# Designing a minibinder against an HPt domain-containing protein

Our target is an HPt domain-containing protein from Gammaproteobacteria.

Target sequence: MSENNVLSATTFISKRLEMKDRDGINWLIDLFINELPNYQTDLQQALTAGDGEALFLAAHKFKGSCSNLGAVSMVALCKRLEVLGRASDLEPAAIVMKNELLKEITLLKEALEQEKQQELI

Starting binder: MSPRRKRAAREFVDFMAGDDYAEDLEEILAFVREVRESGDSDDEIAERMERFVEVMERRRAARRAARRAA

In silico complex, binder last:
Amino acid sequence: MSENNVLSATTFISKRLEMKDRDGINWLIDLFINELPNYQTDLQQALTAGDGEALFLAAHKFKGSCSNLGAVSMVALCKRLEVLGRASDLEPAAIVMKNELLKEITLLKEALEQEKQQELI
Amino acid sequence: MSPRRKRAAREFVDFMAGDDYAEDLEEILAFVREVRESGDSDDEIAERMERFVEVMERRRAARRAARRAA
């Protein structure tokens, strides 16, 4: 796990190093950070409703945004929730969300905030 | 942030989750630069975001239709 970064350098954030408009990338990062509570709420509402298809769809959407940011740890969590949602295995899904989701969201937010403050010297 | 701006932002983030992200990234960044430099109000920014997403989703749909026809 020591090599497992919350953010991969191979996607959106890698583009920051190649792009002339780092402020634009930071603006997009802020937009995503502000949406994290909505992704969490959508997942929780699907569980509360007992709706496996809603859980799958919410996890799939969150995974897409995370993939585009290079948020590899959150992508892995979303893939697990997709599988559980598709199978309507809601008890295991609730355990994953209780034990892992808030921790991963917190780590992702912290990594993104740190990335915004990073300067190239 | 106004309620309209919040909804537009959510729709924009959902748009960015789509499969054509890498193809659209340069145009997304050009749009972001224009908005950041505009000095527009929250509602004007929301309108710009809504229209941008609408145009880009139509382009994505056209690309998907072309791939299915091939």

Every structure and binding change we discuss is a computational prediction, not an experimental observation.

## Helix 1 and the surface around target E35 and K61

Following V13I/A17T/R33H, predicted binding drops sharply from that of the starting design. Originally, binder V13 nestles among target L31, F32, E35 and Y39, binder A17 lies against target G64 and S65, and binder R33 pairs with target D21. The mutant cannot be placed reliably. Perhaps the larger side chains at 13 and 17 crowd a close fit, but the lost charge could also matter. We keep the starting design.

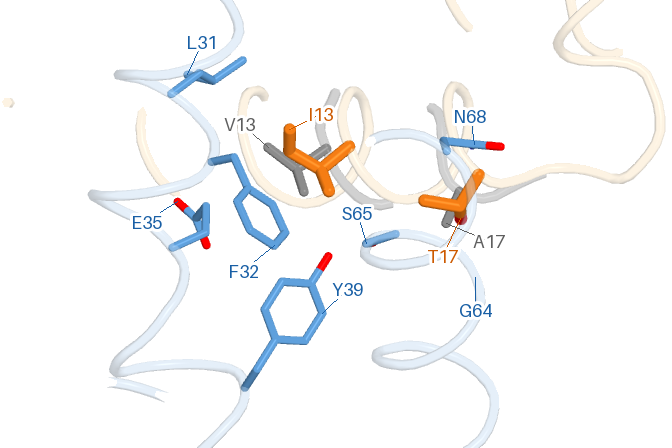
V13I and A17T near target L31, F32, Y39, G64 and S65, with old side chains gray, new ones orange and target residues blue. The close-ups each come from a single predicted structure, whose polar contacts are dashed; only those that persist from model to model count as bonds in the text.

Introducing R10H/D14I greatly decreases predicted affinity. Binder R10 forms a salt bridge with target D42, and binder D14 forms one with target K61. The shorter histidine hydrogen-bonds to target E35 instead, while isoleucine still touches target K61 but has no charge to offer. Contact alone seems a poor replacement for charge pairing.

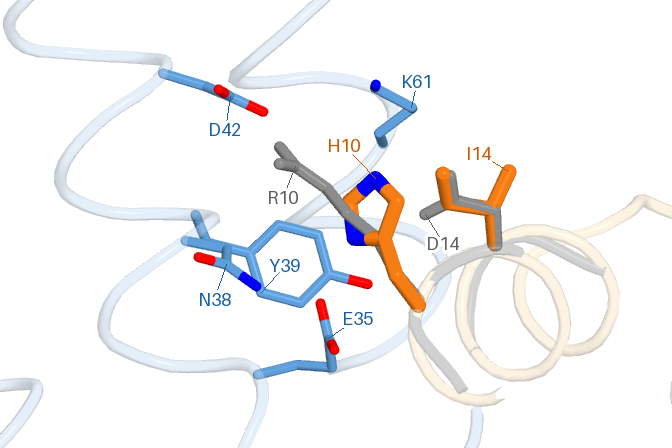
R10H and D14I beside target E35, N38, D42 and K61.

Judged against the best design so far, A9R/V13W/E26S gives much weaker modelled binding. Binder A9 and V13 both rest against target L31, while binder E26 meets target M19. No dependable complex emerges, so we can only suspect that arginine and tryptophan are too bulky where helix 1 approaches the target.

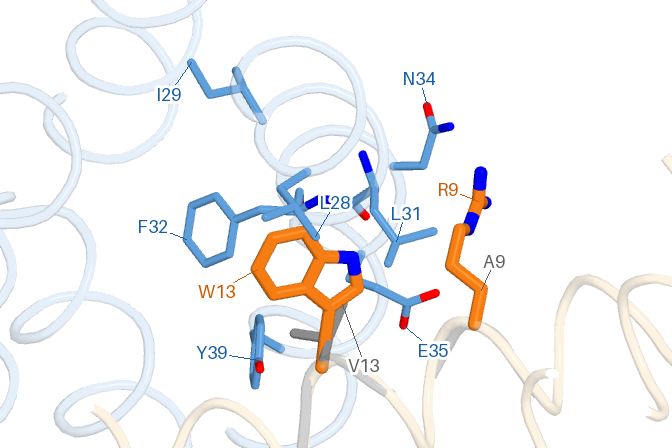
V13W and A9R, laid onto the earlier design's pose, near target L31, F32, E35 and Y39.

For M1Q/K6G/D14R, the model expects binding to fall steeply. Binder positions 1 and 6 make little or no contact, but reversing the charge at 14 removes the salt bridge to target K61 and leaves arginine just grazing target S65. Binder V13, Y21 and I28 also lose contacts. Charge repulsion is a plausible cause, and glycine may loosen the helix too.

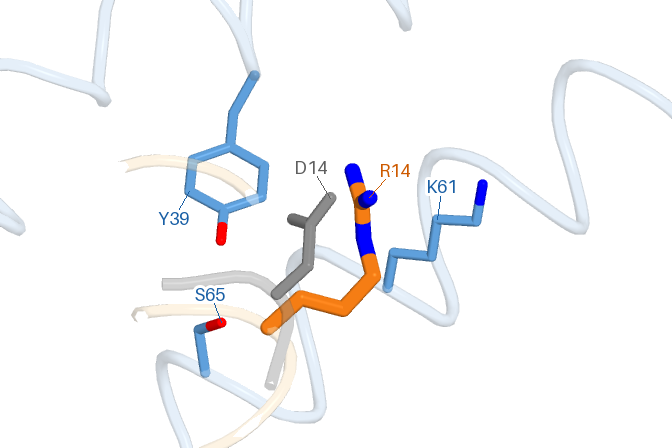
D14R with target Y39, K61 and S65.

## Helix 2 and the surface from target F12 to W27

The R5H/Y21F/L25E mutant is predicted to bind far worse than the best design so far. Binder position 5 loses a faint touch on target W27. Binder F21 keeps the tyrosine's contact with target N68, and both it and the new E25 reach target R16. Despite new hydrogen bonds elsewhere, binder I28 and M49 lose target L28 and W27, respectively, and binder R10 comes near the like-charged target K61. The binder may be shifting at the expense of its hydrophobic packing.

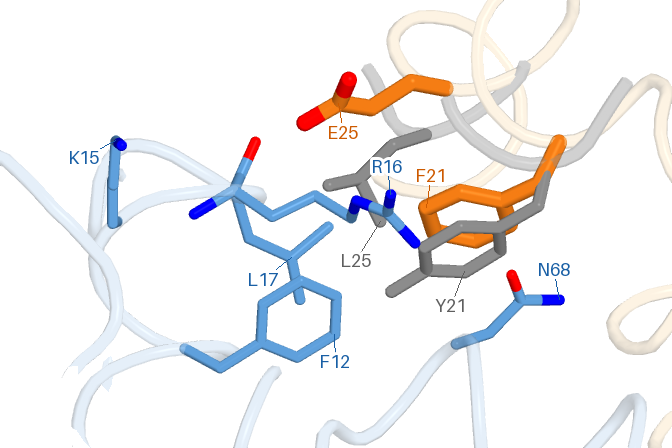
Y21F and L25E near target F12, R16 and N68.

The expected effect of D14Y/L25W/L29I on affinity is detrimental. Where binder L25 has no consistent partner, tryptophan spreads across target F12, K15, M19, I25 and L28. However, binder position 29 trades target M19 and I25 for D21, and tyrosine at 14 lies against target Y39 and K61 without the salt bridge. The added packing apparently cannot cover those losses.

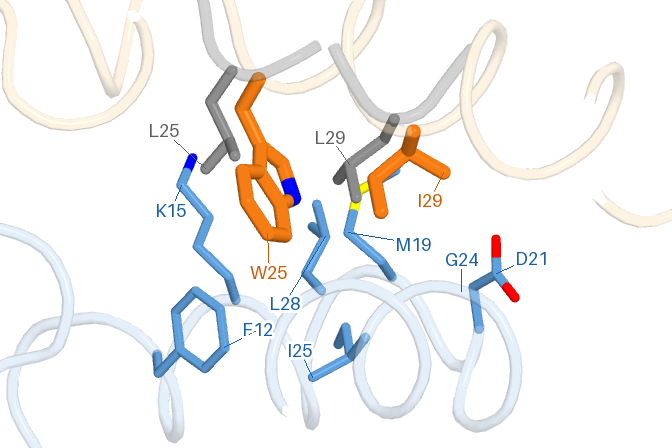
L29I and L25W among target F12, K15, M19, D21, I25 and L28.

Following R33H/R36Y/M49V, computed binding is greatly reduced. Binder R33 and R36 ordinarily pair with target D21 and D23, while binder M49 reaches from helix 3 to target W27 and L31. The mutant's placement is uncertain, but it gives up positive charge beside an acidic patch and shortens a hydrophobic side chain. Either could hurt.

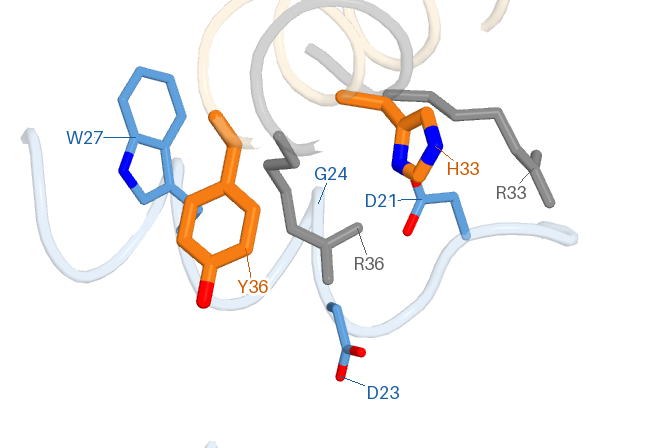
R36Y and R33H facing target D21, D23 and W27.

## The hydrophobic stretch at target W27, L28 and L31, and its borders

Introducing V13I/I28L/R36Q sharply lowers predicted affinity. The first two substitutions look mild, but they reshape side chains that sit against target L31 and L28, respectively. Glutamine, meanwhile, cannot reproduce binder R36's salt bridge to target D23. Without a trustworthy structure, we cannot separate shape from charge.

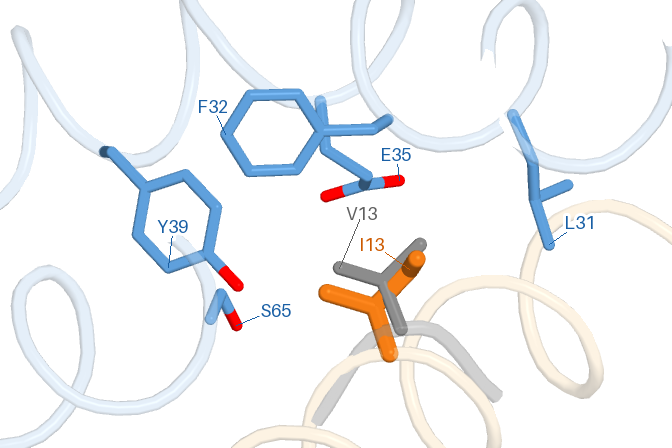
V13I surrounded by target L31, F32, E35 and Y39.

Against the best design so far, still our starting sequence, E26W/M49V shows greatly diminished predicted binding. Binder E26 originally contacts target M19, and binder M49 contacts target W27 and L31. The model settles on no clear arrangement for the mutant. Valine may lack methionine's reach, although we never see M49V on its own.

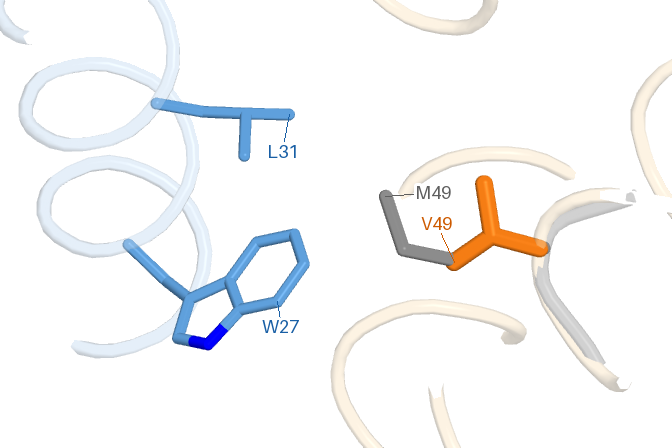
M49V, laid onto the earlier design's pose, with target W27 and L31.

For A17E/I28L/L29Y, the model expects a large fall in binding. Binder A17 fits against target G64 and S65, binder I28 against target L28, and binder L29 against target M19 and I25. The new contacts are uncertain. Glycine and serine let a neighboring helix come very close, so a long, charged glutamate may have nowhere to go.

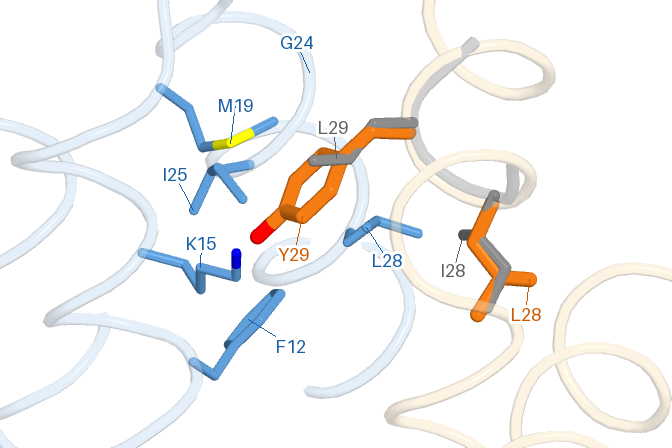
L29Y and I28L, laid onto the earlier design's pose, near target M19, G24, I25 and L28.

The Y21Q/V35Y mutant is modelled as a much poorer binder than the best design so far. It removes an aromatic ring beside target N68 and adds one where valine only brushes target W27. No convincing binding mode results, so lost packing at one site and crowding at the other both remain possible.

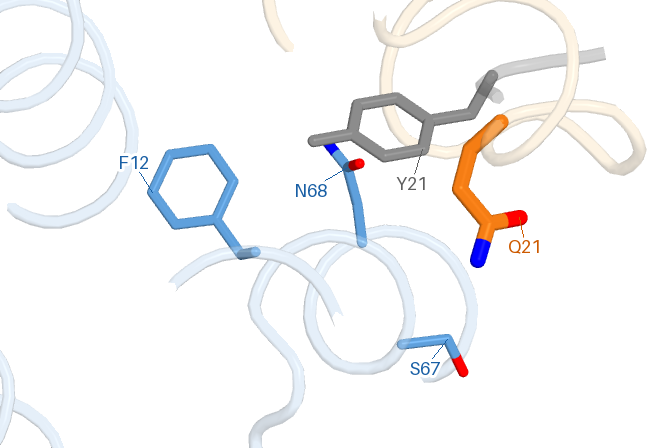
Y21Q beside target F12, S67 and N68.

The predicted effect of V32K/R36P on affinity is strongly detrimental. Binder V32 sits among target G24, W27 and L28, and binder R36 lies along target W27 while pairing with target D23. We have no reliable structure for the mutant, but lysine would bring charge into a greasy patch, and proline would remove the salt bridge and perhaps distort helix 2.

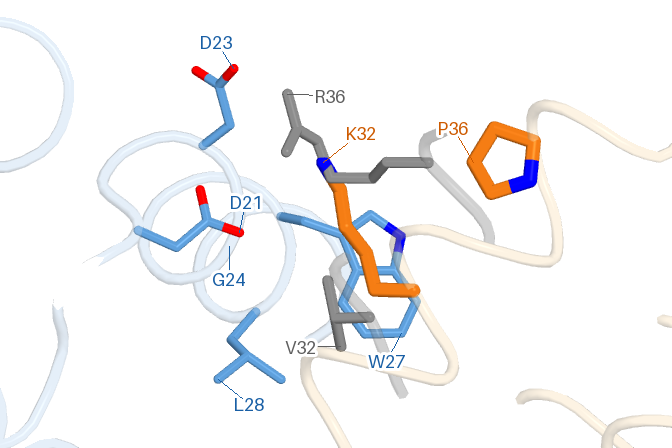
V32K and R36P opposite target D23, G24, W27 and L28.

Following V13A/M49G, modelled binding is much reduced. Both original side chains touch target L31, and with them trimmed the binder finds no well-defined position. Lost hydrophobic packing is a reasonable inference. Notice that larger and smaller residues at 13 have now both fared poorly, though always alongside other substitutions.

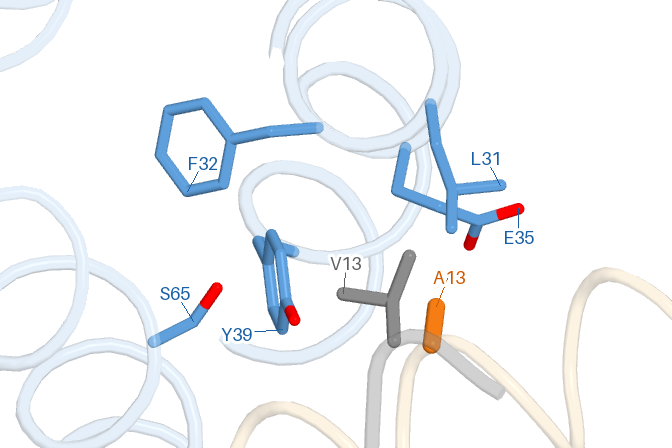
V13A with target L31, F32, E35 and Y39.

## The start of helix 2

Introducing M1P/A22L/D42E increases predicted affinity. Binder positions 1 and 42 have no lasting contact with the target before or after, and leucine at 22 merely skims target K15, where alanine has no regular partner. The contacts do not explain the gain, and no single substitution can take the credit. We carry all three forward in the best design so far.

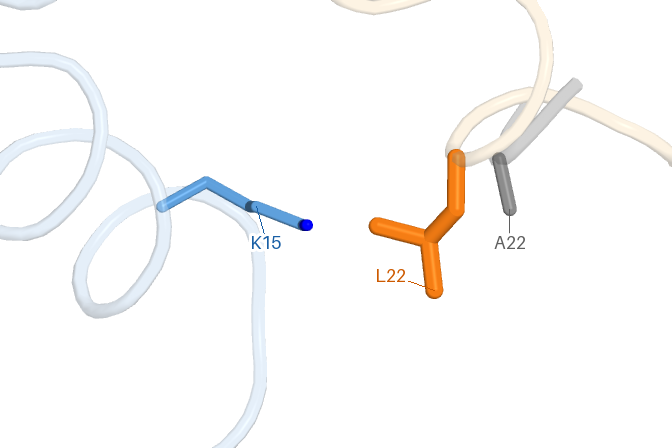
A22L beside target K15.

Judged against that design, Y21F/E26P improves predicted binding. Phenylalanine keeps the tyrosine's contacts with target F12 and N68, and proline keeps the glutamate's contact with target M19. What is new is a backbone hydrogen bond from binder G18, in the loop, to target N68. Perhaps the substitutions settle the loop and the start of helix 2 into a better fit. Recall that Y21F also appears in the unfavorable mutant containing L25E, so it guarantees nothing alone. Both substitutions join the best design so far.

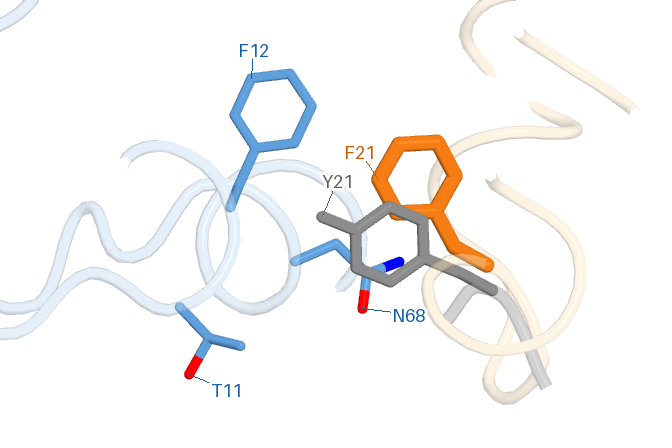
Y21F near target T11, F12 and N68.

## The polar contacts at target D23, D42 and N68

For R10Y/L25K/R36G, the model expects binding to fall a long way. Tyrosine at 10 turns the salt bridge with target D42 into a hydrogen bond, and glycine at 36 gives up target D23's salt bridge and the contact with target W27. Binder L25, which by now rests against target F12, K15 and I25, becomes a lysine that turns toward target R16, L17 and E18. It pairs with that glutamate, but binder F21, P26 and I28 lose former partners. As with L25E, charge here may draw helix 2 out of position.

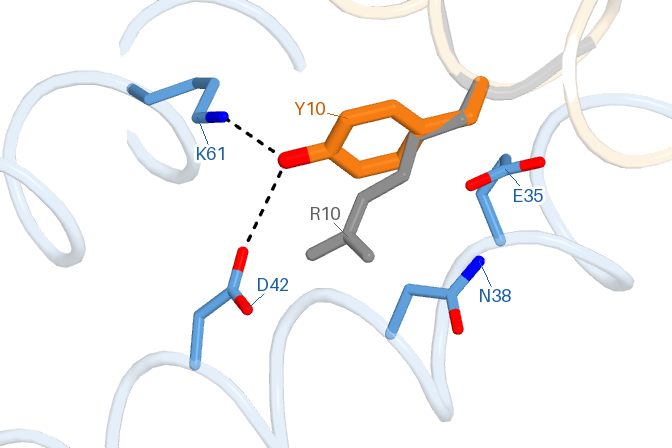
R10Y with target E35, N38, D42 and K61.

The R10Y/M16T/A17Q mutant is predicted to bind far less well than the best design so far. Besides removing the charge that pairs with target D42, it alters binder M16 and A17, whose backbones hydrogen-bond to target N68. Its bound structure is unresolved. Threonine may fall short of methionine's partner, target L28, and glutamine may be too large beside target G64 and S65.

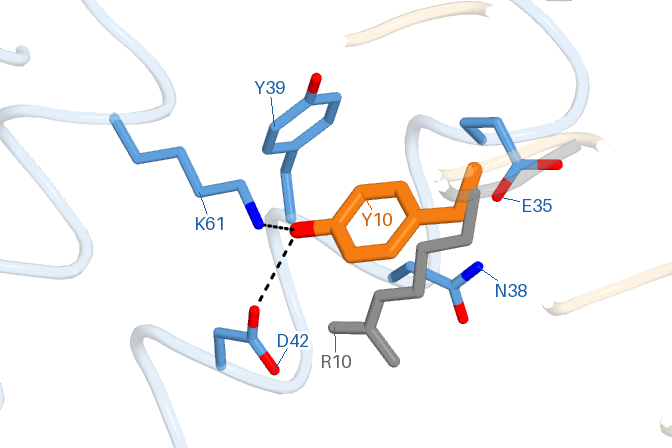
R10Y among target E35, N38, Y39 and D42.

The computed effect of M16F/F21D on affinity is unfavorable. Phenylalanine at 16 keeps the backbone hydrogen bond but leaves target L28 for target F12, N68 and L69. Aspartate at 21 no longer holds target F12 or N68, binder G18 loses its hydrogen bond, and binder V13 loses target F32. A ring at 16 apparently does not make up for the one removed at 21, and we keep neither substitution.

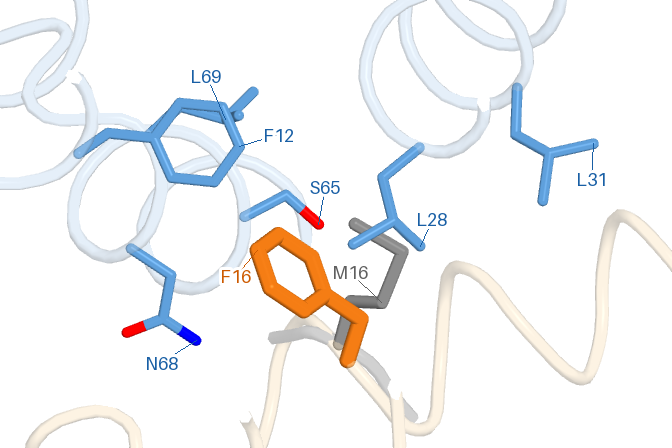
M16F near target F12, L28, N68 and L69.

## The whole interface

Our best design overall is the starting sequence with M1P/Y21F/A22L/E26P/D42E. It is predicted to bind far better than the start, and its interface is modelled with confidence.

Final binder: PSPRRKRAAREFVDFMAGDDFLEDLPEILAFVREVRESGDSEDEIAERMERFVEVMERRRAARRAARRAA

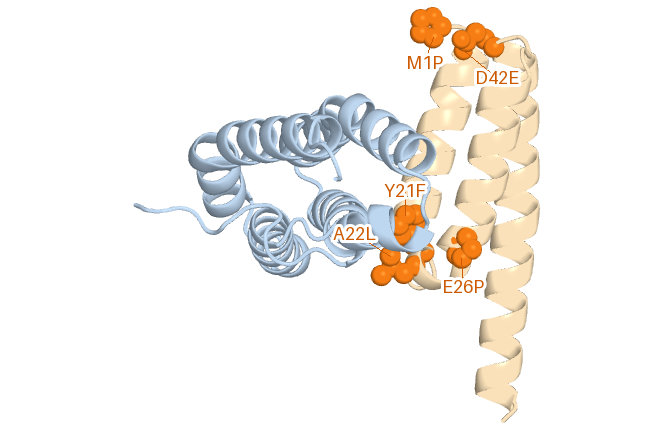
The final complex, with the target pale blue, the binder pale orange and side chains that differ from the start as orange spheres.

So what does this target want? Every mutant combines substitutions, so our reading of each position is an inference. The predictions favor a hydrophobic center of well-fitted side chains: binder F12, V13, M16, I28, V32 and M49 cover target W27, L28, L31 and F32. Beside them, leucines at binder 25 and 29 cover the patch around target I25.

They also favor a close approach to target G64, S65 and N68, with a small alanine at binder 17, backbone hydrogen bonds from binder 16 through 18, and an aromatic ring at 21. Leucine at 22 and proline at 26 belong to the favored combination, though their separate contributions are unknown. Around the rim, the predictions favor complementary charges: binder R10 with target D42, binder D14 with target K61, and binder R36 with target D23.

Finally, the predictions argue against neutralizing or reversing those charges, resizing binder V13, enlarging binder A17, shortening binder M49, or placing charge at binder 21, 25 or 32. On this target, they favor keeping the central packing and the salt bridges at its rim over trading them for new contacts.